# Shaping a minibinder for a nuclear transport factor 2 family protein

The target is a nuclear transport factor 2 family protein from Paludibacterium sp., or possibly one domain of it: MARQINGAVKVARAYFEAMANKDVAGVLALAAEQVTCDSPAGSLSGVQAYRGFHEGFARMLEKLTLQALFGDEERAVIVYRADTLPVKGGYVTEHLTVRAGKIVADQFIYDAAPYAAYLAALPQR

The starting design is a minibinder of 73 residues: GYSREEIEKRLNILKKMLDEEKRKPKPNKGFLLALLIFARVYYEIGRKEFPSDKELYEKVVSLVREIEEAISQ

Predicted structure:
């Protein structure tokens, strides 16, 4: 069974619902063991690092509000607003790549300009 | 905007989370990356809302550097 109609959209919906409910176990059930995660702040590899990232995010999360969800059998894009302890209503986009019903890659896309300015301003150690 | 007291309370929460993770035999780099993202947000807020507050600035920068160091190990 090489193809499922809108399979990545179904995975992305379950993923978003798990994340919104702070159900990290539910998120991990949808992730491949070798999942990669890329963001403006850094990259992670493997399901154990992915678990830690979602645990940290869940600890800071107040509410997620879904804005849009699109995709096909292999890829999905989720746009949402995140209310977190430091940032209310921040827009986040996640581009998910799905293989065999599991997330194999998760690319976080958000406005990194405030974070990039911090990096550029910090002295070298 | 946030009060100075609220920012400091939230920085203390991040510091507690960092210290707890650092005590583990294998600190999780994904967890530390999440902390870094949020600490950097507080750096930006502090710089914009309290630009002359040297104590707050030094506290936030110290926290960010601690997290970055923990990730590097």
């Amino acid at each position: 069974m090489a193809r499922q109609i809108n399979g990545a959209v179904k995975v992305a919906r379950a993923y978003f619902e798990a994340m919104a409910n702070k159900d990290v176990a539910g998120v991990l059930a949808l992730a491949a063991e070798q999942v990669t995660c890329d963001s403006p702040a850094g990259s992670l590899s493997g399901v154990q690092a992915y678990r830690g990232f979602h645990e940290g995010f869940a600890r800071m999360l107040e509410k997620l509000t879904l804005q849009a969800l699109f995709g096909d059998e292999e890829r999905a894009v989720i746009v949402y607003r995140a209310d977190t302890l430091p940032v209310k209503g921040g827009y986040v986009t996640e581009h998910l790549t799905v293989r065999a019903g599991k997330i194999v890659a998760d690319q976080f896309i958000y406005d990194a300009a405030p974070y990039a300015a911090y990096l550029a301003a910090l002295p070298q150690r | 905007g946030y009060s100075r007291e609220e920012i400091e309370k939230r920085l203390n929460i991040l510091k507690k989370m960092l210290d707890e993770e650092k005590r583990k035999p294998k600190p999780n780099k994904g967890f530390l990356l999440a902390l870094l993202i949020f600490a950097r947000v507080y750096y930006e807020i502090g710089r914009k809302e309290f630009p002359s507050d040297k104590e707050l600035y030094e506290k936030v920068v110290s926290l960010v550097r601690e997290i970055e160091e923990a990730i590097s190990q």

The site is largely nonpolar. One target helix supplies Gly52, Phe53, Gly56, Phe57 and Met60, with Ala41, Gly42 and Leu44 nearby, and the surface continues past a loop bearing Leu85 and Pro86 to a helix bearing Tyr115, Tyr118 and Leu119. The binder lays its second helix across this surface, while its first helix meets target Arg59, Met60 and Leu85.

All structures and outcomes here come from computation, and none is measured in an experiment. Each candidate makes substitutions in the binder and is compared with the working design, the best one so far.

## The second helix and the scaffold

Problem: Gly30, early in the binder's second helix, grazes target Leu44, Ala49, Gly52 and Phe53. What does Gly30Ala do?

Solution: Predicted binding is far weaker, so glycine stays. The candidate cannot be placed reliably on the target. Probably the two backbones approach so closely here that even a methyl group does not fit.

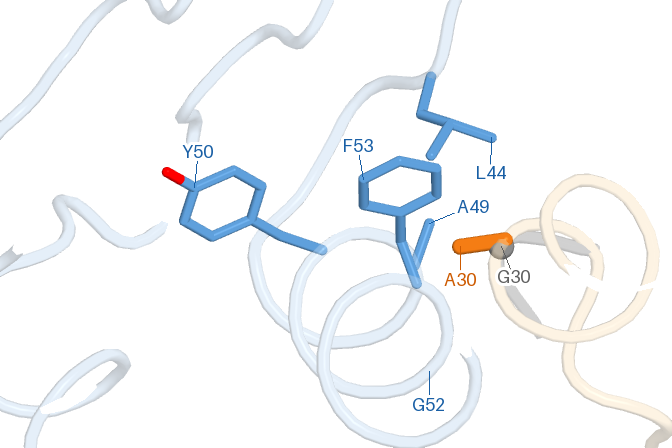
Overlay of Gly30Ala near target Leu44, Ala49, Gly52 and Phe53, with the old residue gray, the new one orange and the target's residues blue. Throughout, dashed lines are the polar contacts of just the one model drawn; the text goes by what most predictions agree on, which may be fewer bonds.

Problem: Val60, in the binder's third helix, has no lasting contact with the target. How does Val60Ile fare?

Solution: It scores about the same and is not kept. Isoleucine also makes no steady contact, so its extra carbon seems to add nothing to the interface.

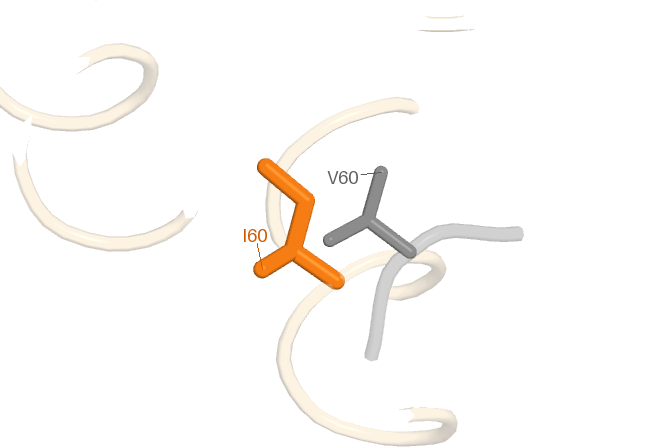
Val60Ile, with no target residue near enough to draw.

Problem: Lys48, late in the binder's second helix, has no regular partner on the target. What follows from Lys48Phe?

Solution: Computed binding goes up sharply, and this becomes the working design. Phe48 itself makes no steady contact. Elsewhere, binder Ile37 gains target Tyr110, while binder Arg40 and Val41 lose their packing against target Tyr118 and Val87, respectively. The ring may alter how the helix sits, but the contacts do not explain so large a gain.

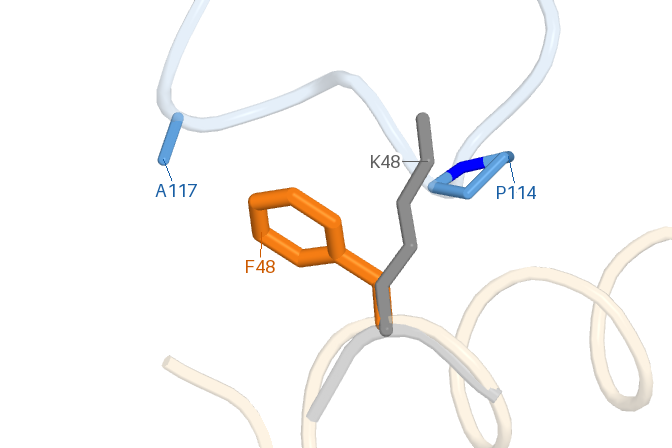
Overlay of Lys48Phe near target Pro114 and Ala117.

## The edges of the site

Problem: Arg10, in the binder's first helix, rests against target Leu85, and Val41, in the second, now only brushes target Val87. What happens with Arg10Gln and Val41Ala together?

Solution: The candidate is predicted to bind more tightly, and both substitutions join the working design. Gln10 only skims target Met60 and Leu85, while Ala41 sits against target Pro86. Binder Glu44 gains target Ala113, and binder Phe48 gains target Tyr118. A smaller residue at 41 may let the helix settle closer, though neither substitution can be credited alone.

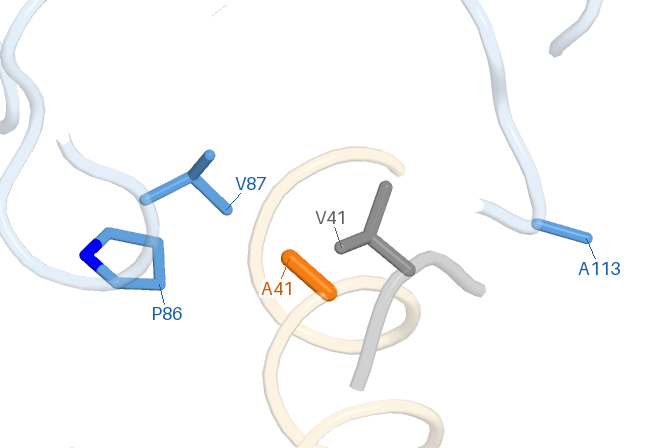
Val41Ala beside target Pro86, Val87 and Ala113.

Problem: Met17, in the binder's first helix, lies against target Arg59, and binder Phe48 now meets target Tyr115, Tyr118 and Leu119. How does Met17Leu with Phe48Glu compare?

Solution: It scores below the working design and is set aside. Leu17 still meets target Arg59, but Glu48 has no steady partner. Binder Arg40 and Ala41 gain target Tyr115, and binder Tyr43 gains target Leu119, while binder Leu33, Ile37 and Glu44 lose target Phe53, Tyr110 and Ala113, respectively. A carboxylate probably suits this nonpolar patch less than a ring does, although Met17Leu may contribute.

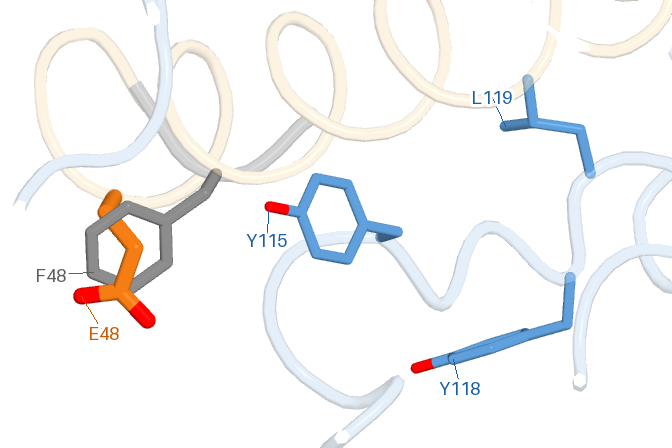
Phe48Glu beside target Tyr115, Tyr118 and Leu119.

Problem: Leu14, in the binder's first helix, leans on target Met60. What is the effect of Leu14Arg?

Solution: Computed binding goes down, and leucine remains. Arg14 still reaches target Met60, but binder Tyr2 and Phe31 lose their packing against target Pro86 and Glu55, respectively. A long, charged side chain beside methionine may nudge the binder out of position.

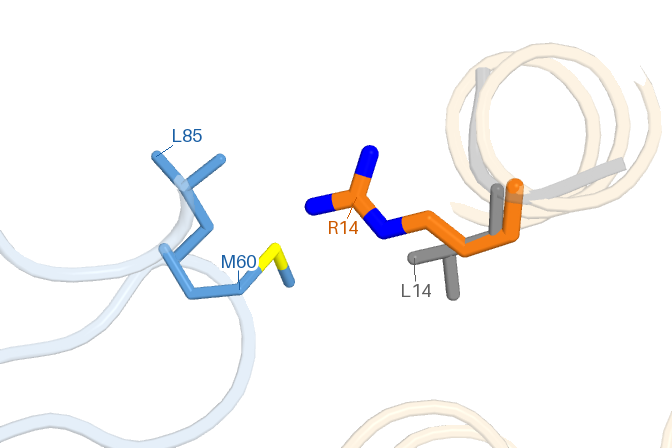
Leu14Arg beside target Met60 and Leu85.

## Along the second helix

Problem: Binder Gly30 lies lightly against target Leu44, Ala49, Gly52 and Phe53, while binder Phe48 contacts target Tyr115, Tyr118 and Leu119. What do Gly30Tyr and Phe48Leu do together?

Solution: The candidate is predicted to bind far more weakly and is dropped. No dependable bound arrangement emerges. Since alanine alone is so costly at 30, crowding by tyrosine is a likely cause, and the effect of Leu48 cannot be separated.

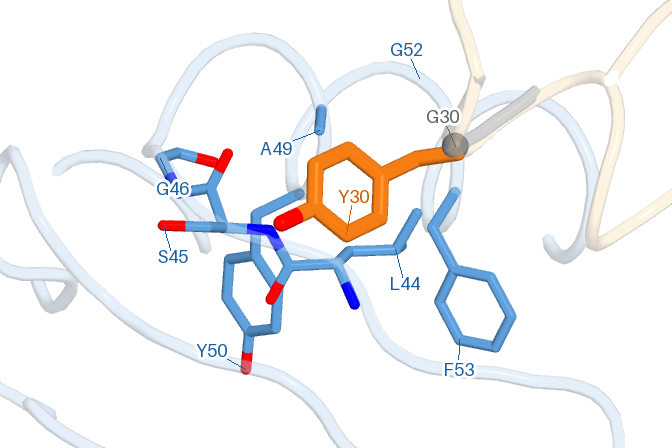
Overlay of Gly30Tyr near target Leu44, Ala49, Gly52 and Phe53.

Problem: Binder Phe31 covers target Gly52, Glu55 and Gly56, and binder Glu44 lies along target Ala113, Pro114 and Tyr115. How does Phe31Leu with Glu44Leu fare?

Solution: Predicted binding is weaker, so neither is kept. Leu31 retains only target Gly52, and Leu44 just grazes target Ala113. Binder Ile37 loses target Tyr110, and binder Phe48 loses target Tyr115 and Tyr118. A flat ring probably covers the backbone exposed at glycines better than leucine does, but both positions lose contacts and either could be responsible.

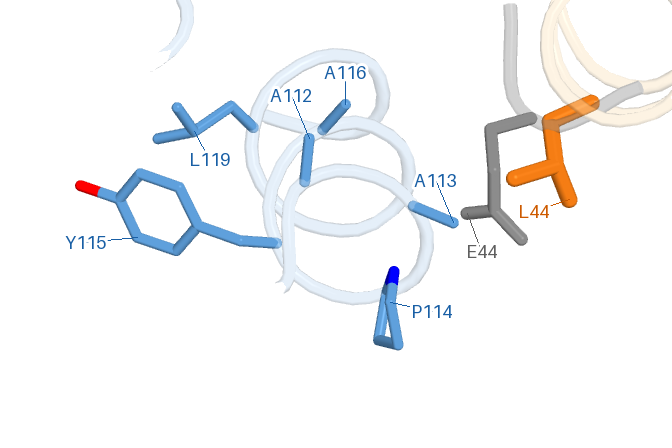
Glu44Leu beside target Ala113, Pro114 and Tyr115.

Problem: Asn28, in the loop before the binder's second helix, hydrogen-bonds to the backbone of target Gln48. Binder Glu44 touches target Ala113, Pro114 and Tyr115. What comes of Asn28Asp with Glu44Ile?

Solution: The pair scores far below the working design and is discarded. Its position on the target is uncertain. Aspartate lacks the amide that lets asparagine donate a hydrogen bond, and branched isoleucine, like leucine, may fit less well at 44 than flexible glutamate. Either or both could account for the loss.

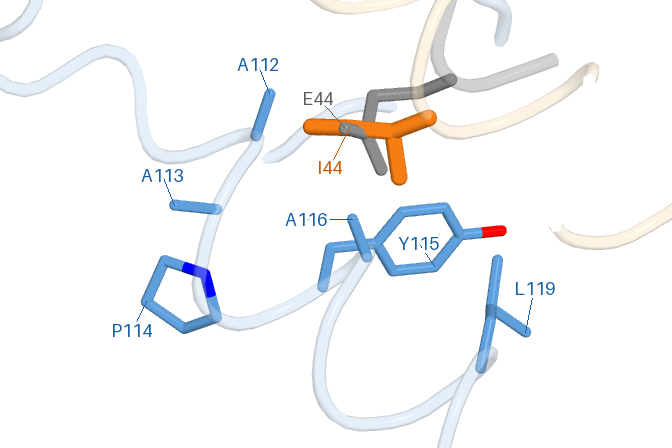
Glu44Ile beside target Ala113, Pro114 and Tyr115.

Problem: Binder Lys29 brushes target Leu44, and binder Ala34 sits against target Phe53 and Gly56. What happens with Lys29Ala and Ala34His?

Solution: Computed binding goes down steeply, and the working design stands. Ala29 still brushes target Leu44. His34 keeps both partners, adds target Phe57 and hydrogen-bonds to the backbone of target Phe53. These added contacts do not explain the loss. Burying a bulky, polar ring in a space suited to alanine may be costly, though Lys29Ala could also matter.

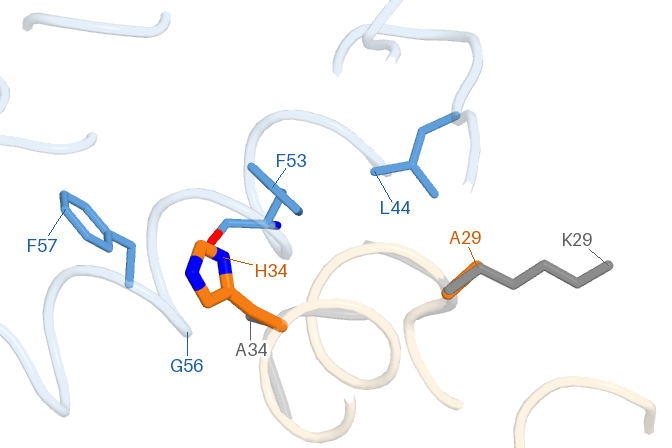
Ala34His and Lys29Ala beside target Leu44, Phe53, Gly56 and Phe57.

## Around the target's phenylalanines

Problem: Binder Met17 touches target Arg59, and Phe38, midway along the binder's second helix, nestles among target Phe57, Met60, Thr84 and Pro86. How does Met17Leu with Phe38Ala compare?

Solution: Predicted binding is much weaker, and neither substitution is carried forward. The modelled complex is too uncertain to assign contacts. Removing the ring probably leaves a nonpolar hollow unfilled, although Met17Leu is not tested alone.

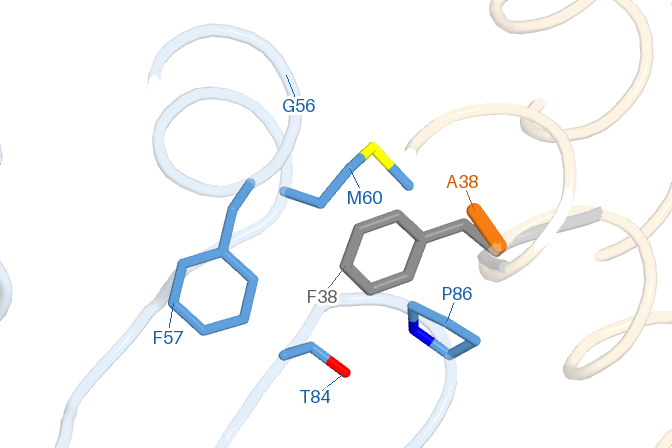
Overlay of Phe38Ala near target Phe57, Met60, Thr84 and Pro86.

Problem: Leu33, in the binder's second helix, fits against target Ala41, Gly42, Leu44 and Phe53. What does Leu33Ile do?

Solution: Computed binding is essentially unchanged, so leucine stays. Ile33 keeps the same partners, and binder Glu44 gains a hydrogen bond to the backbone of target Tyr115 without evident benefit. This patch seems to accept either aliphatic shape.

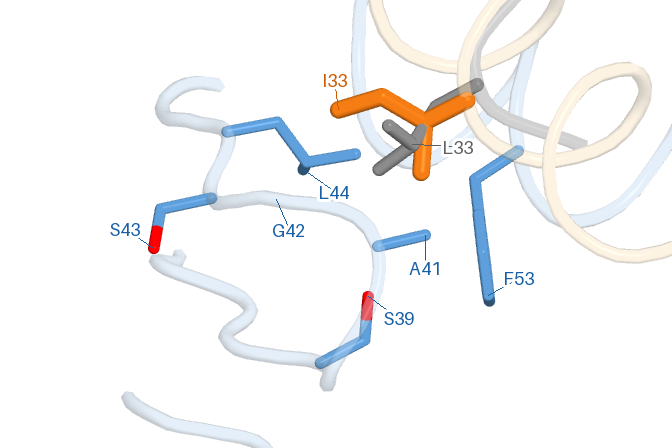
Leu33Ile beside target Ala41, Gly42, Leu44 and Phe53.

Problem: Binder Phe38 contacts target Phe57, Met60, Thr84 and Pro86, and binder Tyr42, a turn further on, rests on the same proline. What follows from Phe38Ile with Tyr42Asn?

Solution: The candidate scores far below the working design and is not adopted. It finds no trustworthy placement. Aromatic rings stack well against proline, so losing both plausibly undoes this part of the interface, though the share of each is unknown.

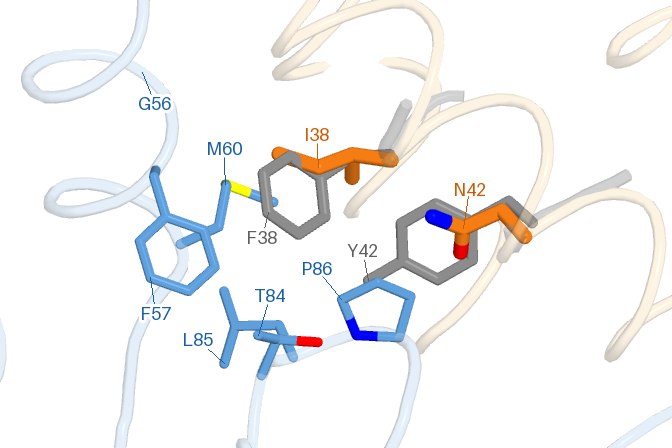
Phe38Ile and Tyr42Asn beside target Phe57, Met60, Thr84 and Pro86.

## The scaffold and the rim of the interface

Problem: Val64, in the binder's third helix, makes no steady contact with the target. How does Val64Ile fare?

Solution: It scores roughly level with the working design, which keeps valine. Ile64 does not engage the target either, which probably explains the lack of effect.

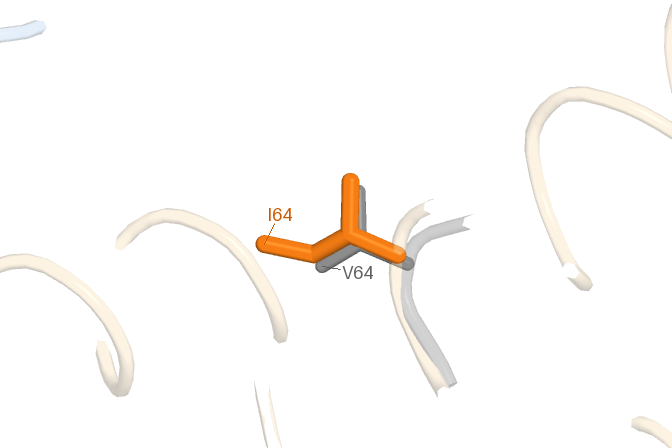
Val64Ile, with no target residue near enough to draw.

Problem: Binder Leu33 touches target Ala41, Gly42, Leu44 and Phe53. What is the effect of Leu33Phe?

Solution: The candidate is predicted to bind more weakly, and leucine is retained. Phe33 keeps target Ala41, Gly42 and Leu44 but trades target Phe53 for Ser43, and binder Ala34 also loses target Phe53. Unlike leucine or isoleucine, the ring may be too large to let the helix lie close.

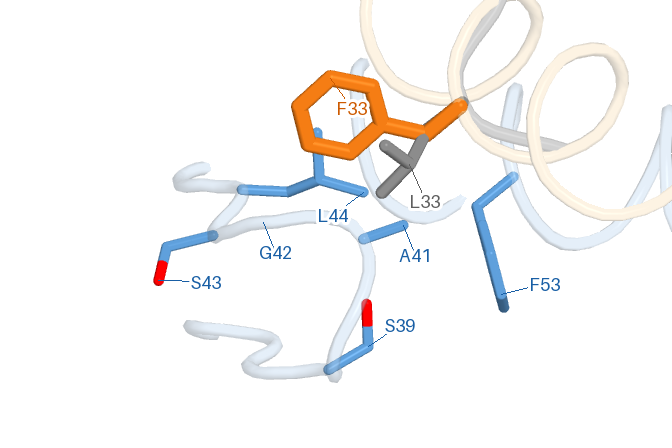
Leu33Phe beside target Ala41, Gly42, Ser43, Leu44 and Phe53.

Problem: Gly46, in the binder's second helix, has no regular target partner. What happens with Gly46Ser?

Solution: Predicted binding is about the same, and serine is not kept. It makes no lasting contact either, so this position appears to have room for a small side chain.

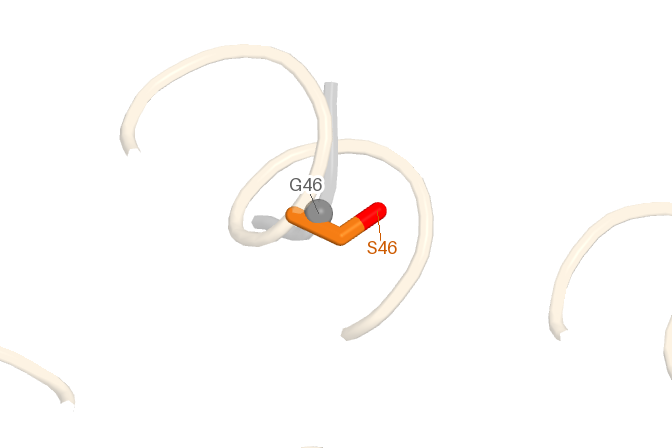
Gly46Ser, with no target residue near enough to draw.

Problem: Ile13, in the binder's first helix, does not consistently touch the target. What does Ile13Met do?

Solution: Computed binding hardly moves, and isoleucine remains. Met13 reaches target Met60, but this peripheral contact may only repay the cost of ordering a flexible side chain.

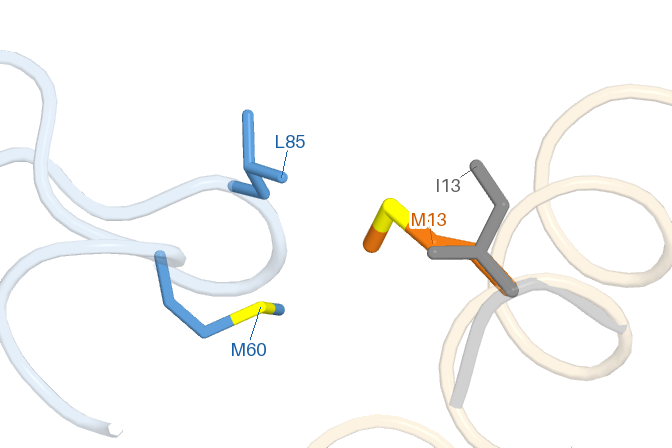
Ile13Met beside target Met60 and Leu85.

## The whole interface

The best design overall carries Arg10Gln, Val41Ala and Lys48Phe. It is predicted to bind far more tightly than the starting design, and its interface is modelled with confidence.

Its sequence is: GYSREEIEKQLNILKKMLDEEKRKPKPNKGFLLALLIFARAYYEIGRFEFPSDKELYEKVVSLVREIEEAISQ

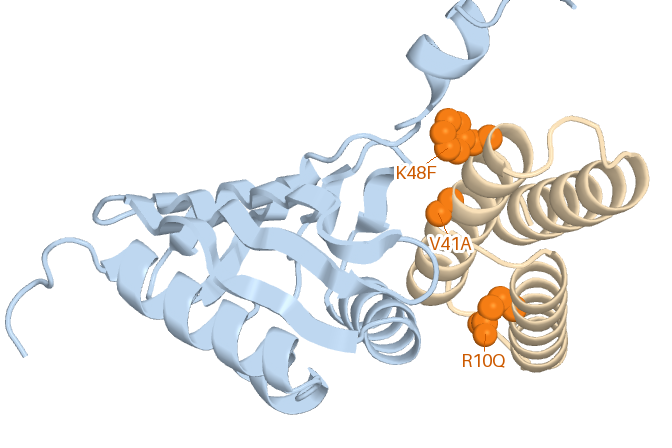
The final complex, with the target pale blue, the binder pale orange and the side chains changed by Arg10Gln, Val41Ala and Lys48Phe as orange spheres.

The predictions favor a binder whose second helix lies close to the target and mixes small residues with larger nonpolar ones. Facing the helix around target Phe53, they favor glycine at binder position 30 and probably alanine at 34. Leucine or isoleucine suits position 33, and binder Ile37 bridges target Ala41, Phe53 and Tyr110. Phenylalanine at 48 gives the only gain traced to a single substitution, and in the final model it meets target Tyr115, Tyr118 and Leu119.

Paired substitutions suggest, less firmly, keeping rings at binder position 31 over target Gly52 and Gly56, and at 38 and 42 around target Pro86. They also support binder Ala41 together with Gln10, a hydrogen-bonding Asn28, and Glu44 along target Ala113 to Tyr115.

The predictions argue against adding a side chain at binder position 30, putting phenylalanine at 33, or replacing the nonpolar Leu14 with arginine, and probably against bulk at 34 or charge at 48. Conservative substitutions at 13, 46, 60 and 64 offer no computed advantage.